A binder for this site has to satisfy two kinds of surface at once. Greasy isoleucines and a proline call for nonpolar contact, while several arginines beside them carry positive charge that a binder must accommodate without adding more of its own. Between them runs a stretch of exposed backbone that offers hydrogen bonds to any side chain or strand able to reach it.

The target is the large ribosomal subunit protein uL14, a component of the ribosome that contacts ribosomal RNA. The binder is a nanobody, and both chains are numbered sequentially from their first residue, so the nanobody positions do not follow an antibody numbering scheme.

Target sequence: MKGLGIKVPRAVSTGTKLTCADNTGARVVQVVSVFGYHGVRRRQPKLGLADIATVSVKKGTPDMRRKLVRAVVIRQKKEIRRPSGLRLSFEDNAVVVVDDKNEPRGTEIKGPVAREVAIRYPRIGSMATIIV

Starting nanobody: QVQLVESGGGLVQAGGSLRLSCGASGTTSPMFVAGWYRQASGKQRELVASIASDGRTYYADSVKGRFTISRDNAKNTVYLQMNSLKPEDTAVYYCKAFIPARGAFLAYWGQGTQVTVSS

The two are predicted to dock like this:
Amino acid sequence: MKGLGIKVPRAVSTGTKLTCADNTGARVVQVVSVFGYHGVRRRQPKLGLADIATVSVKKGTPDMRRKLVRAVVIRQKKEIRRPSGLRLSFEDNAVVVVDDKNEPRGTEIKGPVAREVAIRYPRIGSMATIIV
Amino acid sequence: QVQLVESGGGLVQAGGSLRLSCGASGTTSPMFVAGWYRQASGKQRELVASIASDGRTYYADSVKGRFTISRDNAKNTVYLQMNSLKPEDTAVYYCKAFIPARGAFLAYWGQGTQVTVSS
């Protein structure tokens, strides 16, 4: 699979709490594990834009709380640099809940979606109202 | 000012084909992410297919293998080729596209085009 066309700094680690920006009923999630990480590396796994993680739902509707779900990172606070030289950061670290095929479970996204995420995940991009 | 204009809808017998087009007017800026939604009578609008600027696509399971989304950047147009049409494909089809504005990409919607598939 091709990358995002930029190098995305990864700053979100296991145990970090993230905003869930979709309408699935999850509001706050906590990173449990990073998809595709294996124990051959001795470094703590970290997340950035478009990365996939297993998260536990810490706040949300009763039917979502305490569930483990997959999620894709759509916003990050850590600054990114685009090929144009533009630097961009978001006000929060945010995810949307996805299924085992990495397709969003929700139908709406609150707040902006990074354009790199929208390119890699066209369905997630289509759920946005603004892409930055 | 910026408008998305759908065309290509109509009445077709089951098993037939239609090609929908969606063009942007009032702008020279290219579409970023574009897609097609549909809304059957009494149902919620659903995403059918989308295409990113790099050509990556998404299709709803109900249309995979039958529908193809494509884009022509020179014409600033997105297409939906619909083959092997079924009565359950009957709906109003809407184009949605993100177009550059104010340092971001804003979503615009077309007015919709009716597709009716008779048995």

All structures and binding outcomes described here were computed by models; none was measured in the laboratory.

On the target, helical residues R115, A118, I119, R120, P122, R123, G125 and S126 formed one side of the site, and the loop residues A128 to V132 formed the other, with E103 at the edge. In the starting design, F32 of CDR1 lay against R115, I119 and I131. CDR2 covered the helical side: S50 reached P122 and S126, R56 sat close to the like-charged R120, and Y58 met E103 and R123. CDR3 covered the loop, where F98 touched A128, T129 and I131, and F105 touched R115 and I131 while its backbone hydrogen-bonded to that of I131. This design was the first incumbent.

## F32Q

The F32Q mutation, in CDR1, left predicted binding unchanged, and the incumbent stood. F32 had touched target residues R115, I119 and I131; Q32 kept only I119. Nearby, binder V33 picked up I131, which may have offset part of the loss. The aromatic ring was therefore not indispensable in the model, although glutamine brought no predicted gain.

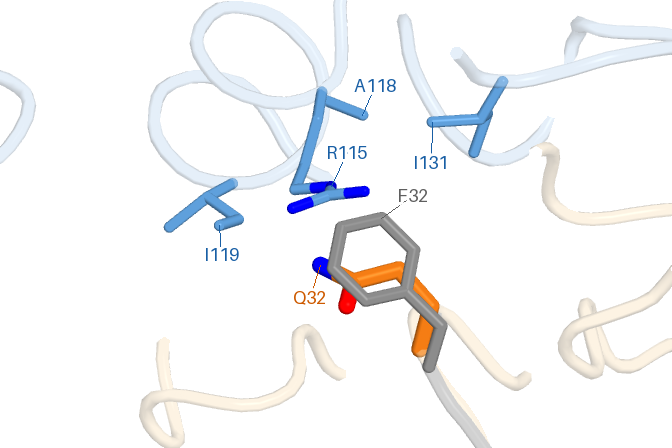
Binder mutation F32Q beside target residues R115, A118, I119 and I131, with the old side chain in gray, the new one in orange and the target in blue. Dashes in these pictures mark polar contacts in a single prediction; the description keeps to bonds found in a majority of the models.

## S50V

With S50V, in CDR2, the variant came out ahead in the prediction and became the incumbent, so V50 was carried forward. S50 had hydrogen-bonded to the backbone of P122 and to S126. V50 gave up both bonds and rested against the same two target residues instead. The likely reason is that a nonpolar side chain suits the surface of P122 better than a small hydroxyl does. In CDR3, A107 also gained contact with T129, including a backbone-to-backbone hydrogen bond.

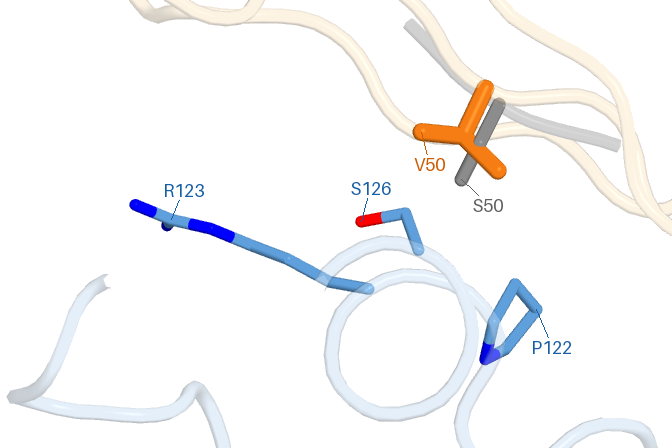
Binder mutation S50V beside target residues P122, R123 and S126.

## R56W and Y58Q

The paired CDR2 mutations R56W and Y58Q made a much poorer predicted binder, and the incumbent was kept. R56 had hydrogen-bonded through its side chain to the backbone of I119 and R120, and Y58 had lain against E103 and R123 with a hydrogen bond to R123. The model placed neither replacement reliably, so no new contacts can be described. Losing the arginine's hydrogen bonds may have contributed, but the two mutations cannot be separated.

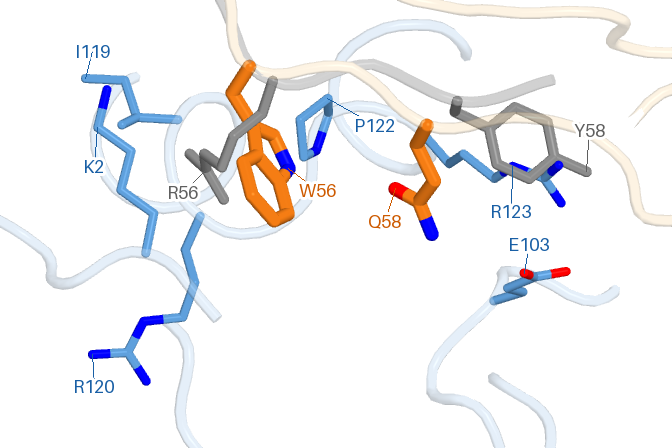
Binder mutations R56W and Y58Q beside target residues K2, E103, I119, R120, P122 and R123.

## F32N and R56N

The variant joining F32N in CDR1 to R56N in CDR2 was disfavored by the calculation, and neither mutation was retained. N32 only grazed I131, where F32 had covered R115, I119 and I131. N56 preserved the hydrogen bonds to the backbone of I119 and R120 but exchanged contact with R120 for contact with P122. The weak point was thus probably position 32, where a short polar side chain left the nonpolar patch largely uncovered, though the pairing prevents a firm assignment.

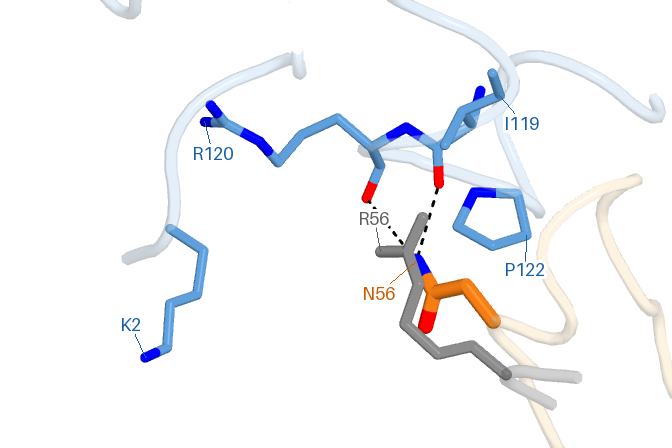
Binder mutation R56N beside target residues K2, I119, R120 and P122.

## Y58N and F98I

Computed binding went down when Y58N in CDR2 was combined with F98I in CDR3, and the incumbent remained. N58 held on to R123 and hydrogen-bonded to both E103 and R123. I98 kept only I131, whereas F98 had also touched A128, T129 and I130. The smaller, nonaromatic side chain may have covered too little of the target loop, but the share of each mutation is unknown.

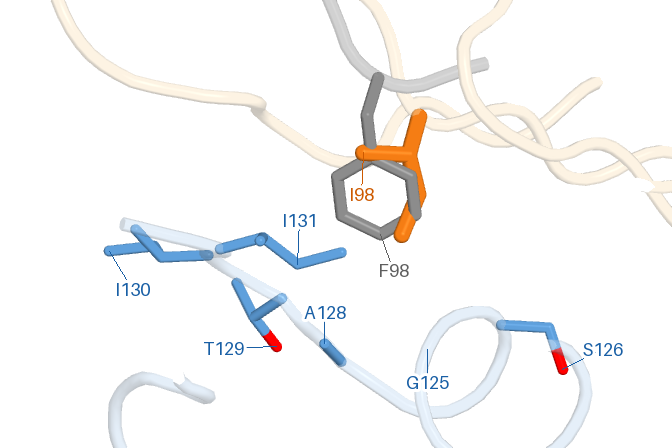
Binder mutation F98I beside target residues G125, S126, A128, T129, I130 and I131.

## F32Y and F105V

Combining F32Y in CDR1 with F105V in CDR3 greatly reduced predicted binding, and the incumbent was unchanged. Y32 gained a hydrogen bond to R115 but lost I119 and I131. V105 kept its backbone hydrogen bond to I131 and its contact there, but no longer reached R115. Valine's smaller size plausibly explains that lost reach. Which mutation did more of the damage cannot be told.

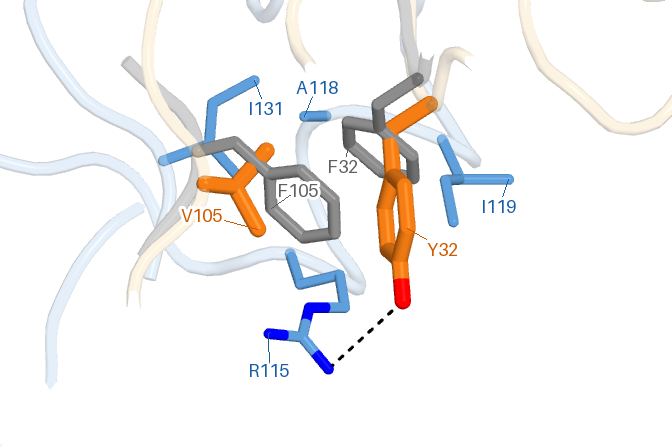
Binder mutations F32Y and F105V beside target residues R115, A118, I119 and I131.

## A52Y and G103Y

A52Y in CDR2, tried together with G103Y in CDR3, gave a poorer predicted binder, so A52 and G103 stayed. Y52 made more contacts than A52, touching A118 and P122 and hydrogen-bonding to their backbone. Y103 added only marginal contact with R115 and V132. Meanwhile F32 lost R115 and V50 lost P122. The added bulk may have disturbed these neighbors, which would explain why more contacts at one position did not mean better predicted binding.

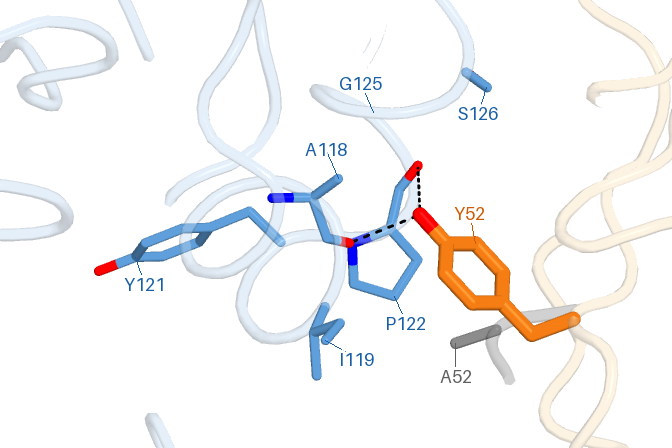
Binder mutation A52Y beside target residues A118, I119, Y121, P122, G125 and S126.

## Y58N and F105M

For Y58N in CDR2 with F105M in CDR3, predicted binding was level with the incumbent, which was kept. N58 hydrogen-bonded to E103 and still touched R123, though the hydrogen bond to R123 was gone. M105 reproduced every contact of F105: R115, I131 and the backbone hydrogen bond to I131. Methionine is long and nonpolar, which probably let it stand in for phenylalanine here.

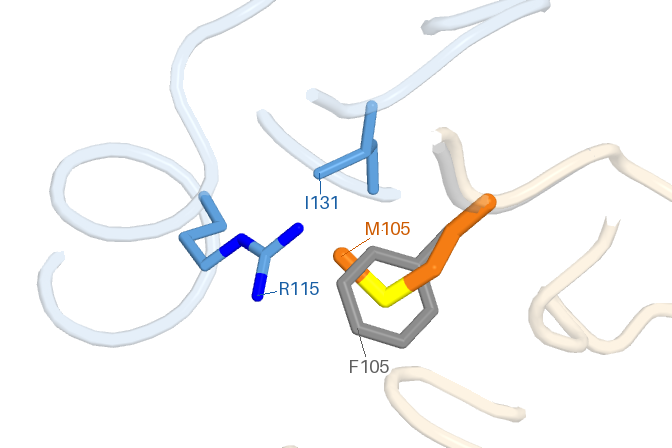
Binder mutation F105M beside target residues R115 and I131.

## F32Y and D54E

The variant carrying F32Y in CDR1 and D54E in CDR2 fell behind in the prediction, and F32 and D54 were retained. Y32 touched only I131, losing R115 and I119. At position 54, aspartate had made slight contact with K2 and I119, and glutamate kept only the slight contact with I119. The reduced coverage by Y32 is a possible cause, but F32Q had also shed contacts without a predicted penalty, so the explanation is incomplete.

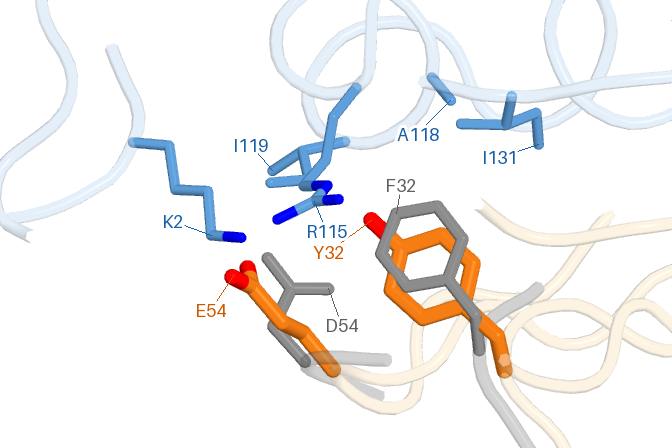
Binder mutations F32Y and D54E beside target residues K2, R115, A118, I119 and I131.

## Y58P and F105S

Y58P in CDR2 and F105S in CDR3 together lowered predicted binding, and the incumbent held. P58 still lay against R123 and added P122, but lost E103 and the hydrogen bond to R123. S105 kept only the backbone hydrogen bond to I131. That bond does not depend on the side chain, so the small, polar serine probably left R115 and I131 uncovered. The contribution of Y58P remains open.

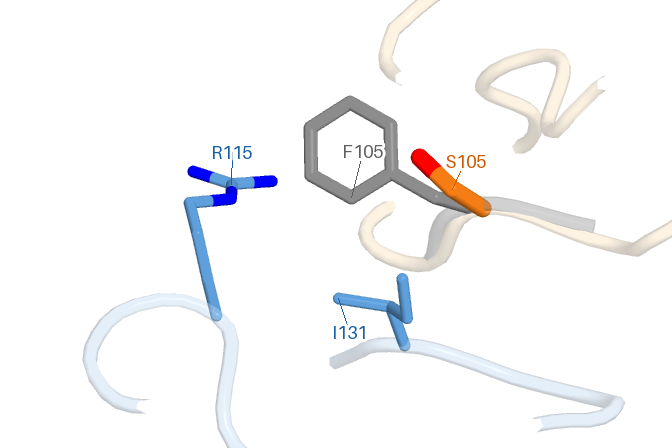
Binder mutation F105S beside target residues R115 and I131.

## F98N

F98N, a single mutation in CDR3, made no difference to predicted binding, and F98 stayed in the incumbent. The aromatic ring had spread over A128, T129, I130 and I131. N98 touched only I131 but hydrogen-bonded through its side chain to the backbone of A128. This exchange of nonpolar contact for a polar bond seems to have been roughly even, as fits a loop with exposed backbone.

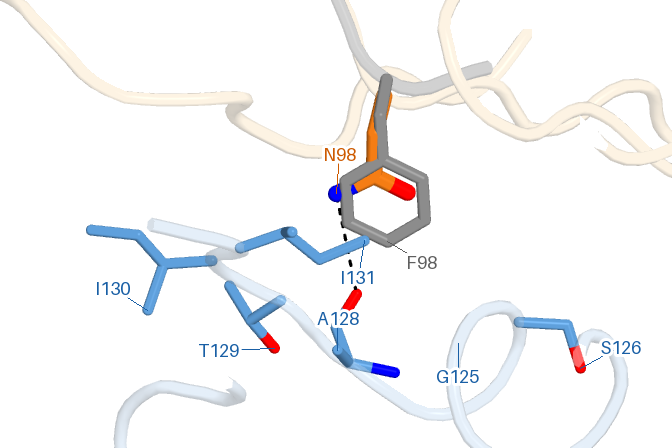
Binder mutation F98N beside target residues G125, S126, A128, T129, I130 and I131.

## D54T and F98N

Adding D54T in CDR2 to F98N in CDR3 gave a better predicted binder, and both T54 and N98 passed into the new incumbent. N98 hydrogen-bonded to the backbone of A128 and T129 and touched I131. T54 made only slight contact with I119, and the slight contact D54 had made with K2 was lost. Because F98N alone had been neutral, the gain came from D54T or from the combination. The contacts do not show why.

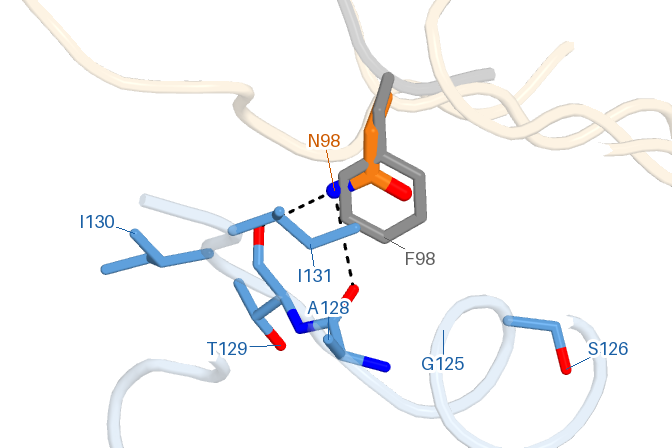
Binder mutation F98N, from the variant that also carried D54T, beside target residues G125, S126, A128, T129, I130 and I131.

## V33K

The single CDR1 mutation V33K was strongly disfavored by the calculation, and V33 was kept. V33 had rested against I131. The model offered no trustworthy placement for K33, so its contacts are unknown. The probable problem is charge: lysine puts a positive group where a small nonpolar side chain had faced isoleucine, on a surface already rich in arginine.

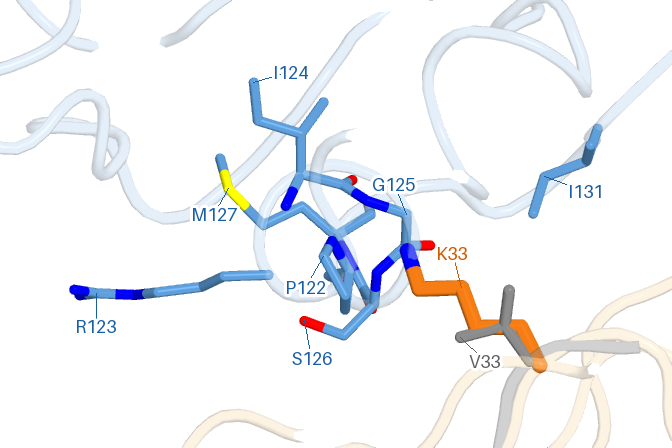
Binder mutation V33K, laid onto the earlier design's pose, beside target residues P122, R123, I124, G125, S126, M127 and I131.

## F105W

F105W in CDR3 was a poorer predicted binder than the incumbent, which kept F105. W105 retained R115, I131 and the backbone hydrogen bond to I131, and it also reached V132. The contacts therefore do not account for the result. Tryptophan's greater size may have carried a cost that they do not reveal.

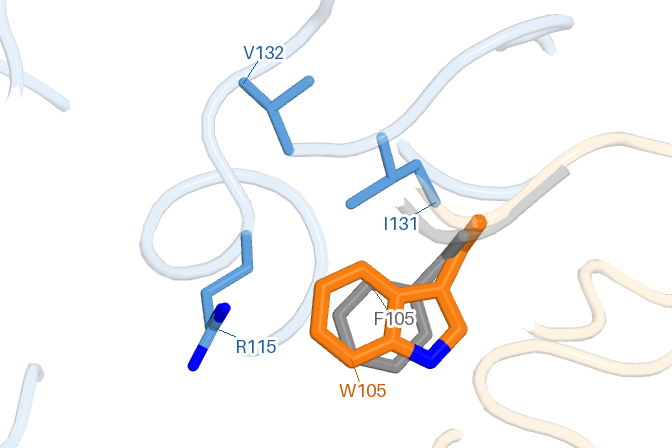
Binder mutation F105W beside target residues R115, I131 and V132.

## F32L and A52T

Predicted binding improved with F32L in CDR1 and A52T in CDR2, and both mutations were adopted. L32 touched the same three target residues as F32: R115, I119 and I131. T52 lay against I119 and P122, where A52 had made only slight contact with P122. Y58 lost its hydrogen bond to R123. The fuller contact at position 52 is a plausible source of the gain, but the two mutations were not tested apart.

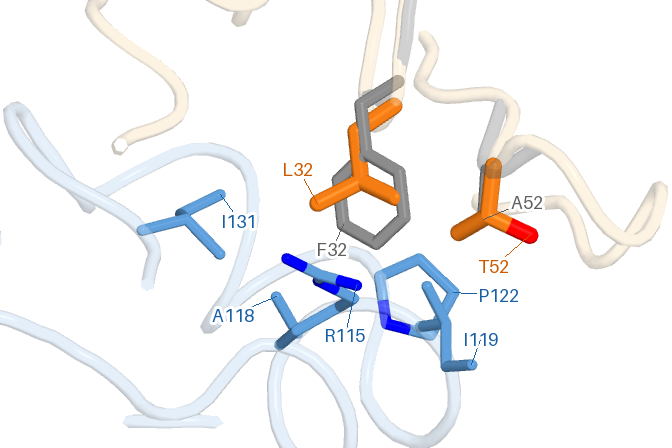
Binder mutations F32L and A52T beside target residues R115, A118, I119, P122 and I131.

## The final design

This variant was the best overall, with predicted binding far ahead of the starting design. It carried five mutations: F32L, S50V, A52T, D54T and F98N.

Final nanobody: QVQLVESGGGLVQAGGSLRLSCGASGTTSPMLVAGWYRQASGKQRELVAVITSTGRTYYADSVKGRFTISRDNAKNTVYLQMNSLKPEDTAVYYCKANIPARGAFLAYWGQGTQVTVSS

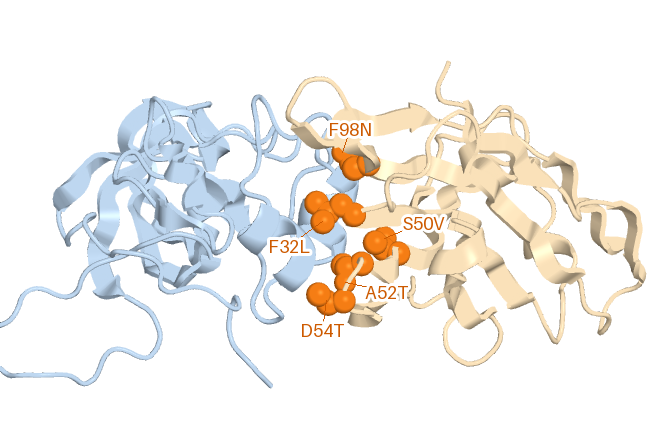
The whole final complex, with the target in pale blue, the binder in pale orange and the side chains that differ from the start shown as orange spheres.

## What this target wants from a binder

The predictions favored a binder that matched each part of the site with its own chemistry. Against P122 and S126, position 50 favored a compact nonpolar side chain; this is the clearest lesson, because S50V was tested alone. Position 52 beside it appeared to suit modest size, with threonine in a favored pair and tyrosine in a disfavored one.

Facing R115, I119 and I131, position 32 accepted leucine, phenylalanine and, in the starting design, glutamine. Asparagine and tyrosine appeared only in disfavored pairs. Position 33 called for a small nonpolar residue, and lysine there was the clearest thing to avoid.

At position 105, phenylalanine served well and methionine was tolerated beside Y58N. Tryptophan was disfavored alone, and valine and serine only in pairs. At position 98, asparagine could replace phenylalanine by hydrogen-bonding to the target's loop backbone, while isoleucine did poorly in its one pairing.

R56 and Y58 met R120, R123 and E103. Asparagine at 58 was tolerated in one pair, but no replacement for R56 came through without a predicted loss, always alongside another mutation. Threonine at 54 was favored together with N98, for reasons the contacts leave unexplained. Y37, L47, K96, L106 and A107 also contributed contacts in the final model but were never varied, so their importance remains untested.